The target was a DUF86 domain-containing protein from Anaerolineae, possibly a single domain of it, and the binder was an 86-residue helical minibinder.

Target sequence: MKSNSDYLRDLAAEVDHLKVFTREGKAAFLKDERTQYAVMMAYMRIGEIAKRLPDEWLNAHPEVEWRAIKGFRDVLIHRYDAILPERVWEAIEKLDILKKAVSALLAVHKDDSHSE

Starting binder sequence: SPRLEQLLFFVSLMLDEPAEEYVERLKRLLVERGDVAAAKRVFDEFRQFMRERRAAGEDDDEDDAEIEDDALEMIEERLERLEAQQ

The predicted pose of the binder on its target:
């Protein structure tokens, strides 16, 4: 069974994926459907992981709207055809809030494998 | 207010285009003006709109209804918190 620290590392990896996938900027993103799908997949995984992390970890970072991020996953699964790439890019513009919170969580919560 | 903008942005994605216009009105009232009383009145209009649309049978998808209810609940909870802070 995957540990909470494992899920947190997966979350950090998805945030890193978003940074990599979007480094060429908005204009490039809007032209590249493959990158758009990759970004949407990363956000779906972020929302799924957030559903599995302990509430006490998430509540330590109320600057992130965790419930809304979980809701975004549901939208991507059920109403993907209603989401314009421009709206997905707006989410990318808010990514630093999430990145900072995830970095702080990583600093506080040690890897379970460090015990041995 | 970056947190409020974050909430209203993601909630707008959980709704369809007609419902999104209500969220945009809320954003202007809350983020640009800080007018919680006016925002609550717009939210009452918004809930009435959603209730009437659902009664008309235009949205019978259970997953869509659950997503929309979650969005409305998040907005309601935030408005209650903002009112209490006055």
């Amino acid at each position: 069974m995957k540990s909470n620290s494992d899920y947190l590392r997966d979350l950090a990896a998805e945030v890193d994926h978003l940074k990599v996938f979007t480094r060429e900027g908005k204009a490039a993103f809007l032209k590249d459907e493959r990158t758009q799908y990759a970004v949407m997949m990363a956000y779906m995984r972020i929302g799924e992981i957030a559903k599995r992390l302990p509430d006490e970890w998430l509540n330590a970072h109320p600057e992130v709207e965790w419930r809304a991020i979980k809701g975004f996953r549901d939208v991507l699964i059920h109403r993907y055809d209603a989401i314009l790439p421009e709206r997905v890019w707006e989410a990318i513009e808010k990514l630093d809030i999430l990145k900072k919170a995830v970095s702080a969580l990583l600093a506080v919560h040690k890897d379970d494998s460090h015990s041995e | 207010s970056p947190r409020l903008e974050q909430l209203l942005f993601f909630v707008s994605l959980m709704l369809d285009e007609p419902a999104e216009e209500y969220v945009e009105r809320l954003k202007r009232l809350l983020v640009e003006r800080g007018d919680v009383a006016a925002a609550k009145r717009v939210f009452d209009e918004f809930r009435q709109f959603m209730r009437e649309r659902r009664a008309a049978g235009e949205d019978d998808d259970e997953d869509d209804a659950e997503i929309e209810d979650d969005a409305l609940e998040m907005i309601e909870e935030r408005l209650e918190r903002l009112e209490a802070q006055q």

The target's site was largely helical, taking in Tyr43 and the stretches from Arg67 to His78 and from Arg87 to Ile97, with flanking loops that included Pro62 to Glu65 and Arg79. The binder faced it mainly with helices 1 and 4. All structures and binding effects were computed and would need experimental confirmation. Each variant was compared with the parent sequence, the best design up to that point, and all substitutions were in the binder.

## Variant 1: p.Ile67Ala and p.Met74Leu

For p.Ile67Ala with p.Met74Leu, the predicted effect on binding was strongly unfavorable. In the parent's helix 4, Ile67 lay against target Asp74, Val75 and His78, and Met74 against target Arg67 and Ala68. The variant could not be placed reliably. Alanine's shorter reach or leucine's branching may have spoiled the packing, but the two effects were not separable.

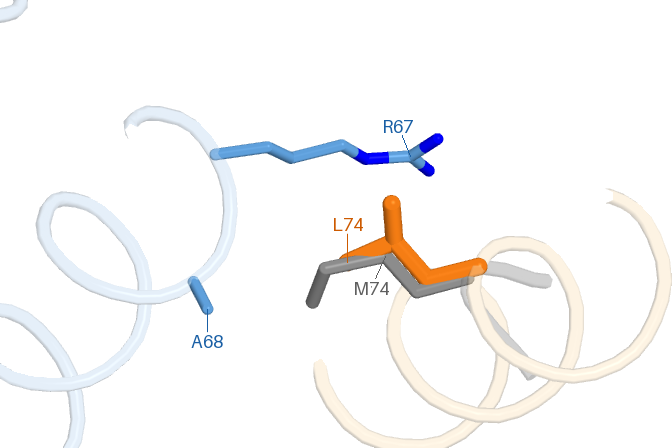
The p.Met74Leu substitution is overlaid on the parent's pose beside target Arg67 and Ala68, with the old side chain gray, the new one orange and target residues blue. The close-ups each come from a single predicted structure, whose polar contacts are dashed; some don't hold up in repeat predictions, and the text doesn't count them.

## Variant 2: p.Gln6Tyr and p.Met74Gln

Carrying p.Gln6Tyr and p.Met74Gln, the modelled complex appeared far less stable than the parent's. Gln6 in helix 1 had hydrogen-bonded to the backbone of target Glu63 and Glu65 and contacted Val64. No dependable binding mode emerged. A bulky ring may not have reproduced those bonds, while glutamine at position 74 put a polar group where methionine had packed.

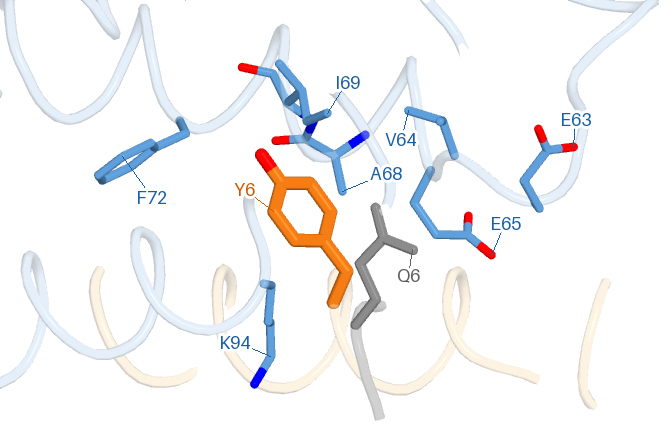
The p.Gln6Tyr substitution is overlaid on the parent's pose near target Glu63, Val64, Glu65 and Lys94.

## Variant 3: p.Phe9Ala

The p.Phe9Ala variant was predicted to be a stronger binder than the parent. Phe9 in helix 1 had touched target Arg87, Glu90, Ala91 and Lys94, whereas alanine reached only Glu90. Target Lys94 gained a salt bridge with binder Glu5 and contact with Gln6. Meanwhile, binder Ser12 lost its hydrogen bond to target Arg87, and binder Arg3 and Asp64 lost packing against Pro62 and Arg79, respectively. Removing a large ring from this mostly charged patch probably let Lys94 find better partners. The substitution was carried forward.

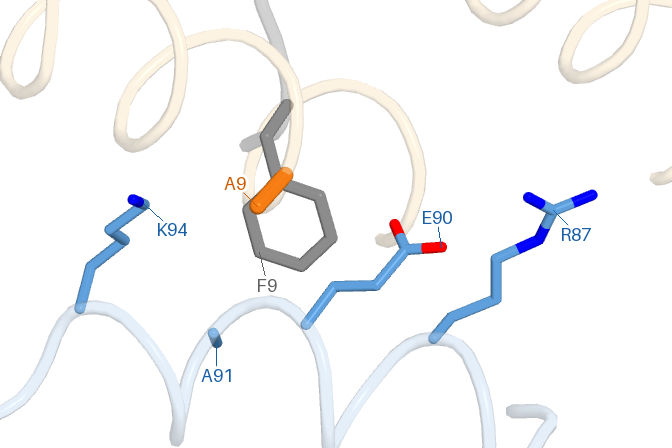
The p.Phe9Ala substitution is shown with target Arg87, Glu90, Ala91 and Lys94.

## Variant 4: p.Met74Ala

The p.Met74Ala substitution was computed to make the binder bind much worse. With Met74 no longer covering target Arg67 and Ala68, the binder's position became uncertain. This isolated change suggested that a methyl group was too small to replace methionine's long nonpolar chain.

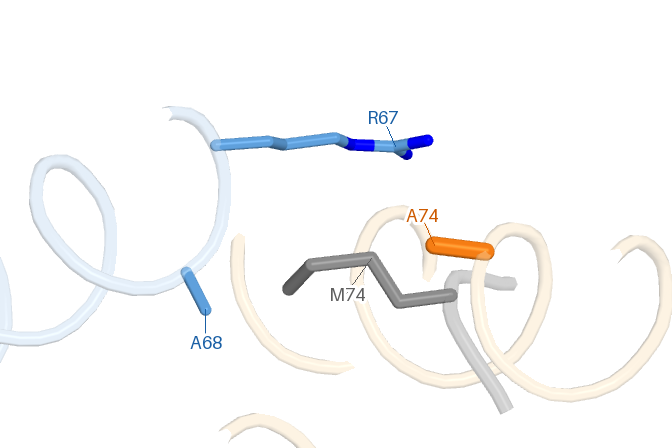
The p.Met74Ala substitution is overlaid on the parent's pose beside target Arg67 and Ala68.

## Variant 5: p.Asp61Ser and p.Ile67Val

Relative to the parent, the variant with p.Asp61Ser and p.Ile67Val was expected to bind far more weakly. Loop residue Asp61 had grazed target His78, and serine made no consistent contact. Valine, one carbon shorter than Ile67, only brushed target Asp74 and Val75. Looser packing was a plausible cause, although neither substitution was tested alone. Binder Lys27 also ceased to sit near the like-charged target Arg87, evidently without compensating.

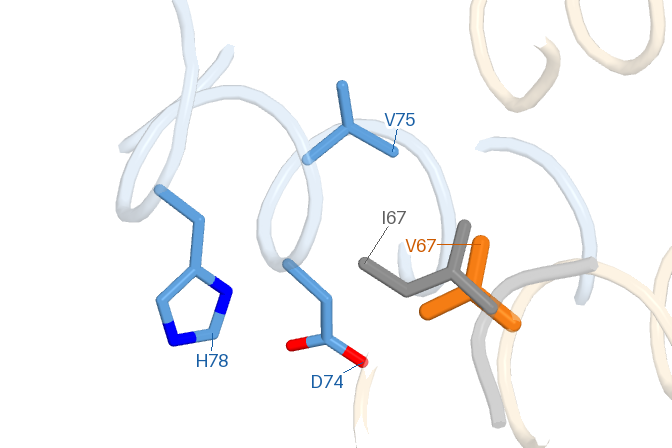
The p.Ile67Val substitution is shown with target Asp74, Val75 and His78.

## Variant 6: p.Leu15Ala and p.Glu73Lys

According to the prediction, p.Leu15Ala with p.Glu73Lys made the binder much worse at holding the target. Loop residue Leu15 had only marginal contact with target Arg79, while Glu73 in helix 4 formed a salt bridge with target Arg67. No reliable complex was obtained. Placing a positive charge beside that arginine was the likelier cause, though a role for Leu15 was not excluded.

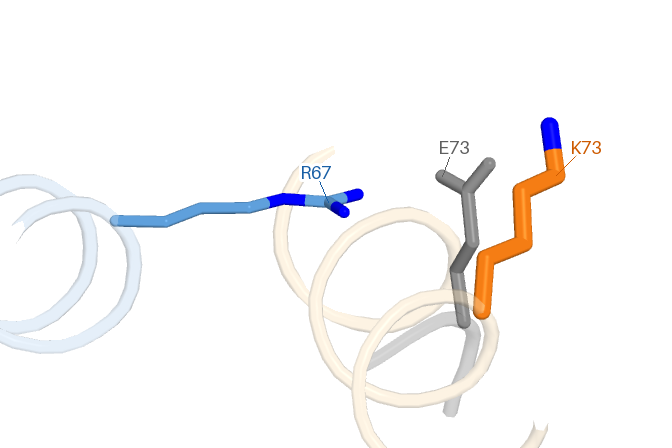
The p.Glu73Lys substitution is overlaid on the parent's pose beside target Arg67.

## Variant 7: p.Phe10Tyr and p.Lys27Glu

For p.Phe10Tyr with p.Lys27Glu, the computed verdict on binding was highly unfavorable. Phe10 in helix 1 had nestled among target Tyr43, Ala68, Ile69, Phe72 and Ala91. Lys27 in helix 2 had paired with target Glu90 while lying near Arg87. The variant's placement was unresolved. Burying a hydroxyl in a hydrophobic pocket, or setting a negative charge against Glu90, could each have been responsible.

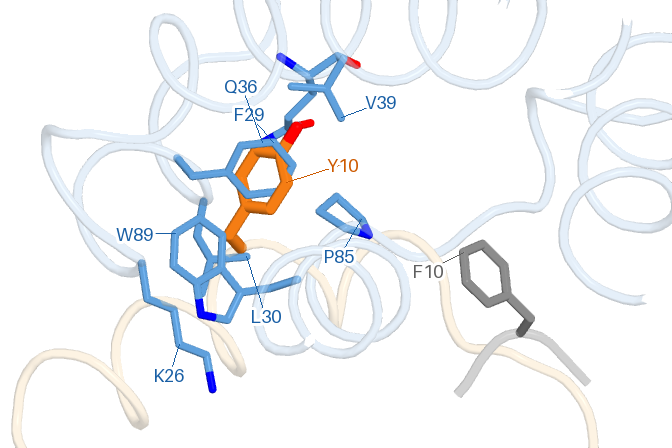
The p.Phe10Tyr substitution is overlaid on the parent's pose, with target Lys26, Phe29, Leu30, Gln36, Val39, Pro85 and Trp89 drawn.

## Variant 8: p.Met74Pro

With p.Met74Pro, the predicted complex appeared much less stable than the parent's. Methionine's contacts with target Arg67 and Ala68 gave way to no well-defined arrangement. Proline lacks both methionine's reach and a backbone amide hydrogen, so it may also have distorted helix 4.

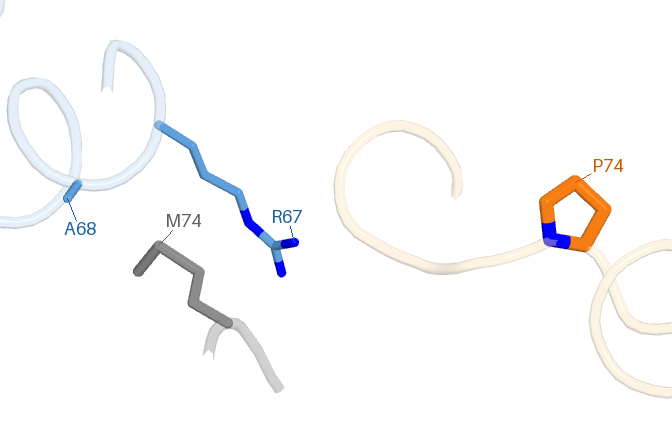
The p.Met74Pro substitution is overlaid on the parent's pose beside target Arg67 and Ala68.

## Variant 9: p.Gln6Asp

The p.Gln6Asp variant was modelled as a far weaker binder than the parent. Gln6 had bonded to the backbone of target Glu63 and Glu65 and rested against Val64 and Lys94. The variant had no trustworthy docking position. Aspartate is shorter, cannot normally donate a side-chain hydrogen bond and would bring negative charge to an acidic loop. Together with the earlier tyrosine variant, this suggested a need for glutamine's length and amide.

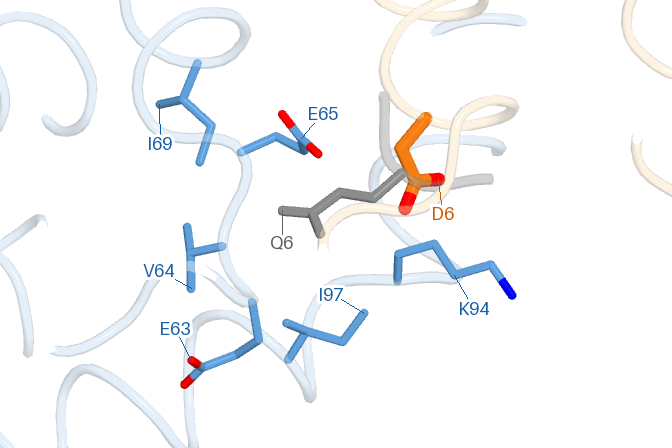
The p.Gln6Asp substitution is overlaid on the parent's pose near target Glu63, Val64, Glu65 and Lys94.

## Variant 10: p.Met14Leu and p.Arg78Tyr

Together, p.Met14Leu and p.Arg78Tyr were predicted to make binding much worse. Met14 in helix 1 had lain over target Gly71 and Val75, with a backbone hydrogen bond to Arg79. Arg78 in helix 4 had formed a salt bridge with target Glu65. The variant's interface could not be established. Tyrosine removed the positive charge, and branched leucine may have fitted the surface at Gly71 poorly, but their contributions remained unknown.

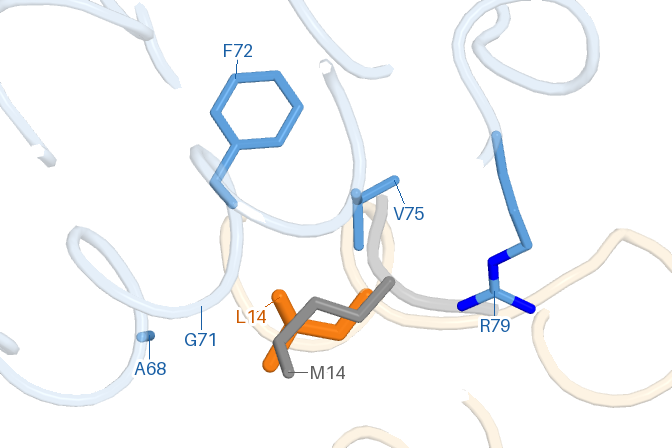
The p.Met14Leu substitution is shown with target Ala68, Gly71, Phe72, Val75 and Arg79.

## Variant 11: p.Pro2Ala and p.Arg3Gln

Against the parent, the variant with p.Pro2Ala and p.Arg3Gln was expected to bind more tightly. At the start of helix 1, Ala2 skimmed target Lys94 and Ile97 as proline had. Gln3 kept arginine's hydrogen bond to the backbone of target Pro62 and its packing against Glu63 and Glu65, but replaced the salt bridge to Glu65 with a hydrogen bond. These similar contacts did not explain the gain, and neither substitution could be credited alone. Both were carried forward.

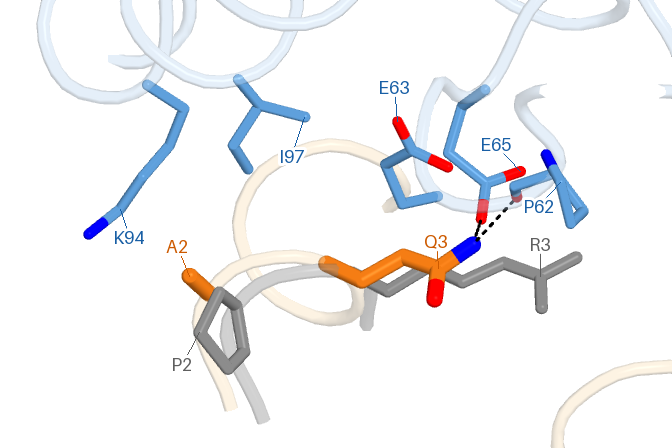
The p.Arg3Gln and p.Pro2Ala substitutions are shown with target Pro62, Glu63, Glu65, Lys94 and Ile97.

## Variant 12: p.Glu5Leu

In the prediction, p.Glu5Leu left the binder far less able to hold the target. Glu5 in helix 1 had lain against target Lys94 and formed a salt bridge with it. With leucine, no convincing complex was found. A nonpolar side chain could not pair with lysine's charge, suggesting that the bridge gained with p.Phe9Ala mattered.

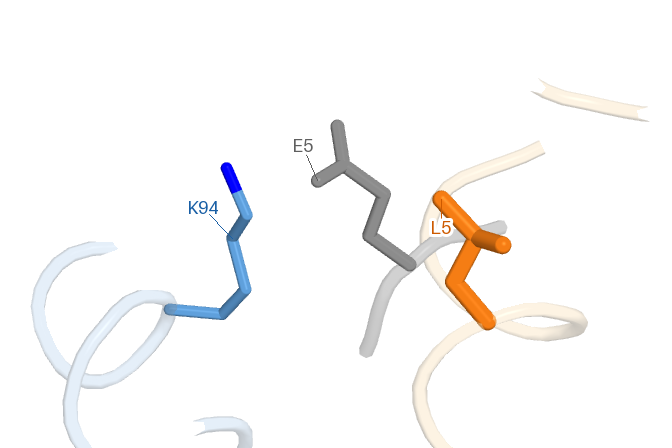
The p.Glu5Leu substitution is overlaid on the parent's pose beside target Lys94.

## Variant 13: p.Gln3Met

For p.Gln3Met, the modelled effect on binding was strongly unfavorable. Gln3 had hydrogen-bonded to target Glu65 and the Pro62 backbone, and the variant's orientation was indeterminate. Methionine is similar in size but lacks the hydrogen-bond donors of glutamine and arginine, so polar bonding appeared to count for more than bulk here.

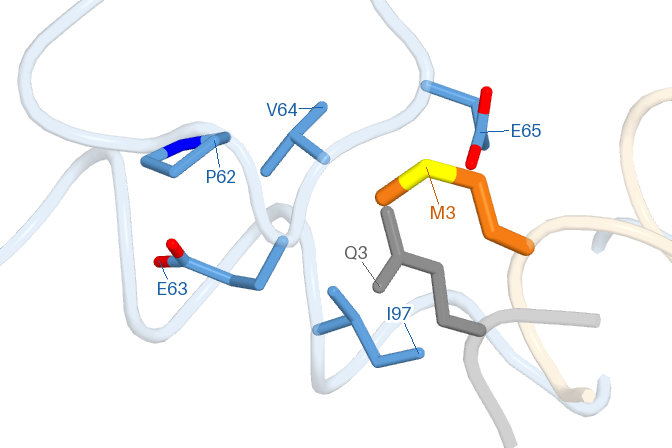
The p.Gln3Met substitution is overlaid on the parent's pose near target Pro62, Glu63, Val64 and Glu65.

## Variant 14: p.Phe10Gln

Carrying p.Phe10Gln, the computed complex appeared far less stable than the parent's. Phe10 had filled the pocket of target Tyr43, Ala68, Ile69, Phe72 and Ala91, and with glutamine the binder had no clear position. This substitution and the earlier tyrosine both added polarity, consistent with a pocket that preferred a wholly nonpolar ring.

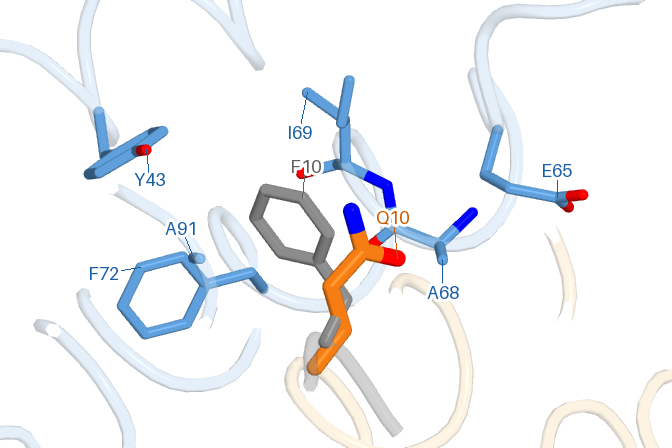
The p.Phe10Gln substitution is overlaid on the parent's pose among target Tyr43, Ala68, Ile69, Phe72 and Ala91.

## Variant 15: p.Gln3Met and p.Glu5Ala

The variant with p.Gln3Met and p.Glu5Ala was predicted to be a much weaker binder than the parent. It removed the groups that bonded to target Pro62 and Glu65 and paired with Lys94, and it could not be positioned with certainty. Because p.Gln3Met alone had already caused a large predicted loss, the effect of alanine could not be judged.

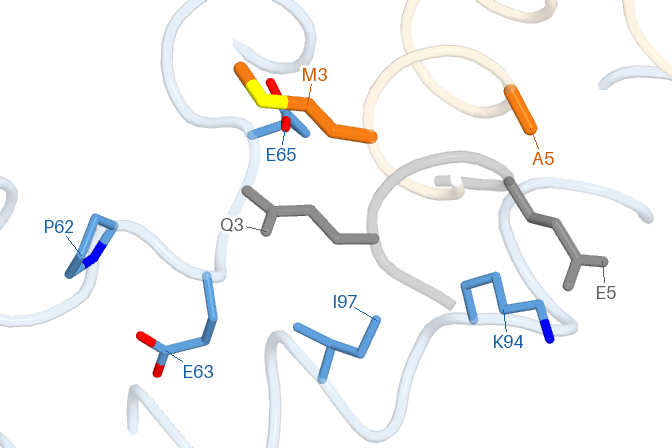
The p.Gln3Met and p.Glu5Ala substitutions are overlaid on the parent's pose near target Pro62, Glu63, Glu65 and Lys94.

## Variant 16: p.Lys27Arg and p.Asp64Leu

With p.Lys27Arg and p.Asp64Leu, the binder was computed to bind about as well as the parent. Arg27 made no persistent contact, giving up both lysine's salt bridge to target Glu90 and its unfavorable proximity to Arg87. In helix 4, Leu64 traded aspartate's salt bridge with target Arg79 for packing against His78 and Arg79. Binder Leu15 gained a backbone hydrogen bond to Arg79, while Met14 lost contact with target Val75. Gains and losses may have cancelled, and the parent was retained.

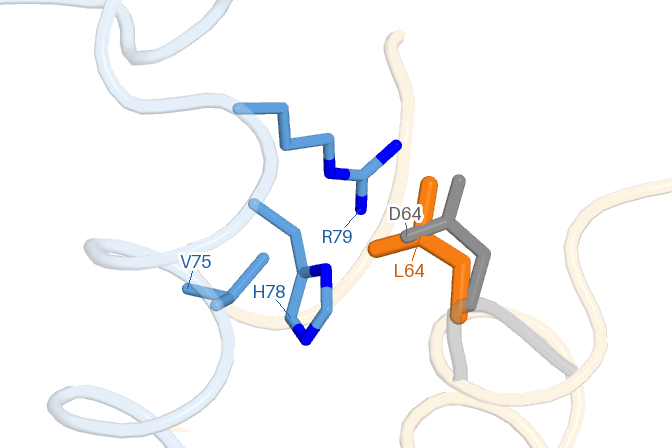
The p.Asp64Leu substitution is shown with target Val75, His78 and Arg79.

## Final design and preferences of the site

The best design was variant 11, carrying p.Pro2Ala, p.Arg3Gln and p.Phe9Ala. It had a confidently modelled interface and was predicted to bind far better than the starting design.

Final binder sequence: SAQLEQLLAFVSLMLDEPAEEYVERLKRLLVERGDVAAAKRVFDEFRQFMRERRAAGEDDDEDDAEIEDDALEMIEERLERLEAQQ

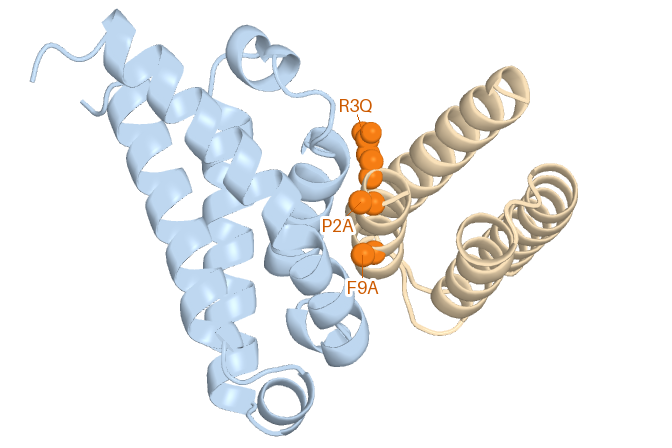
The final complex is shown with the target pale blue, the binder pale orange and the side chains that differ from the start as orange spheres.

The predictions favored a nonpolar center, with binder Phe10 in the pocket around target Ile69 and Phe72, and the long, flexible Met74 over target Arg67 and Ala68. Binder Leu13, Met14 and Ile67 extended this packing toward target Phe72 and Val75, although Leu13 was never varied and the others changed only in pairs.

Around that center, they favored hydrogen-bond donors, Gln3 and Gln6, facing the target's Pro62 to Glu65 loop, and a small residue at binder position 9 with Glu5 paired to target Lys94. The best design also kept Asp70, Glu73 and Glu77 against target Arg67, Glu20 and Glu24 against Arg87, and Arg78 against Glu65, though none was tested alone. Binder positions 27 and 64 tolerated a joint change.

The predictions argued against a polar side chain at binder position 10, shortening Met74 or replacing it with proline, and placing an acid at position 6. They also disfavored nonpolar side chains at positions 3 and 5 and, less certainly, trimming Ile67 or setting a positive charge beside target Arg67.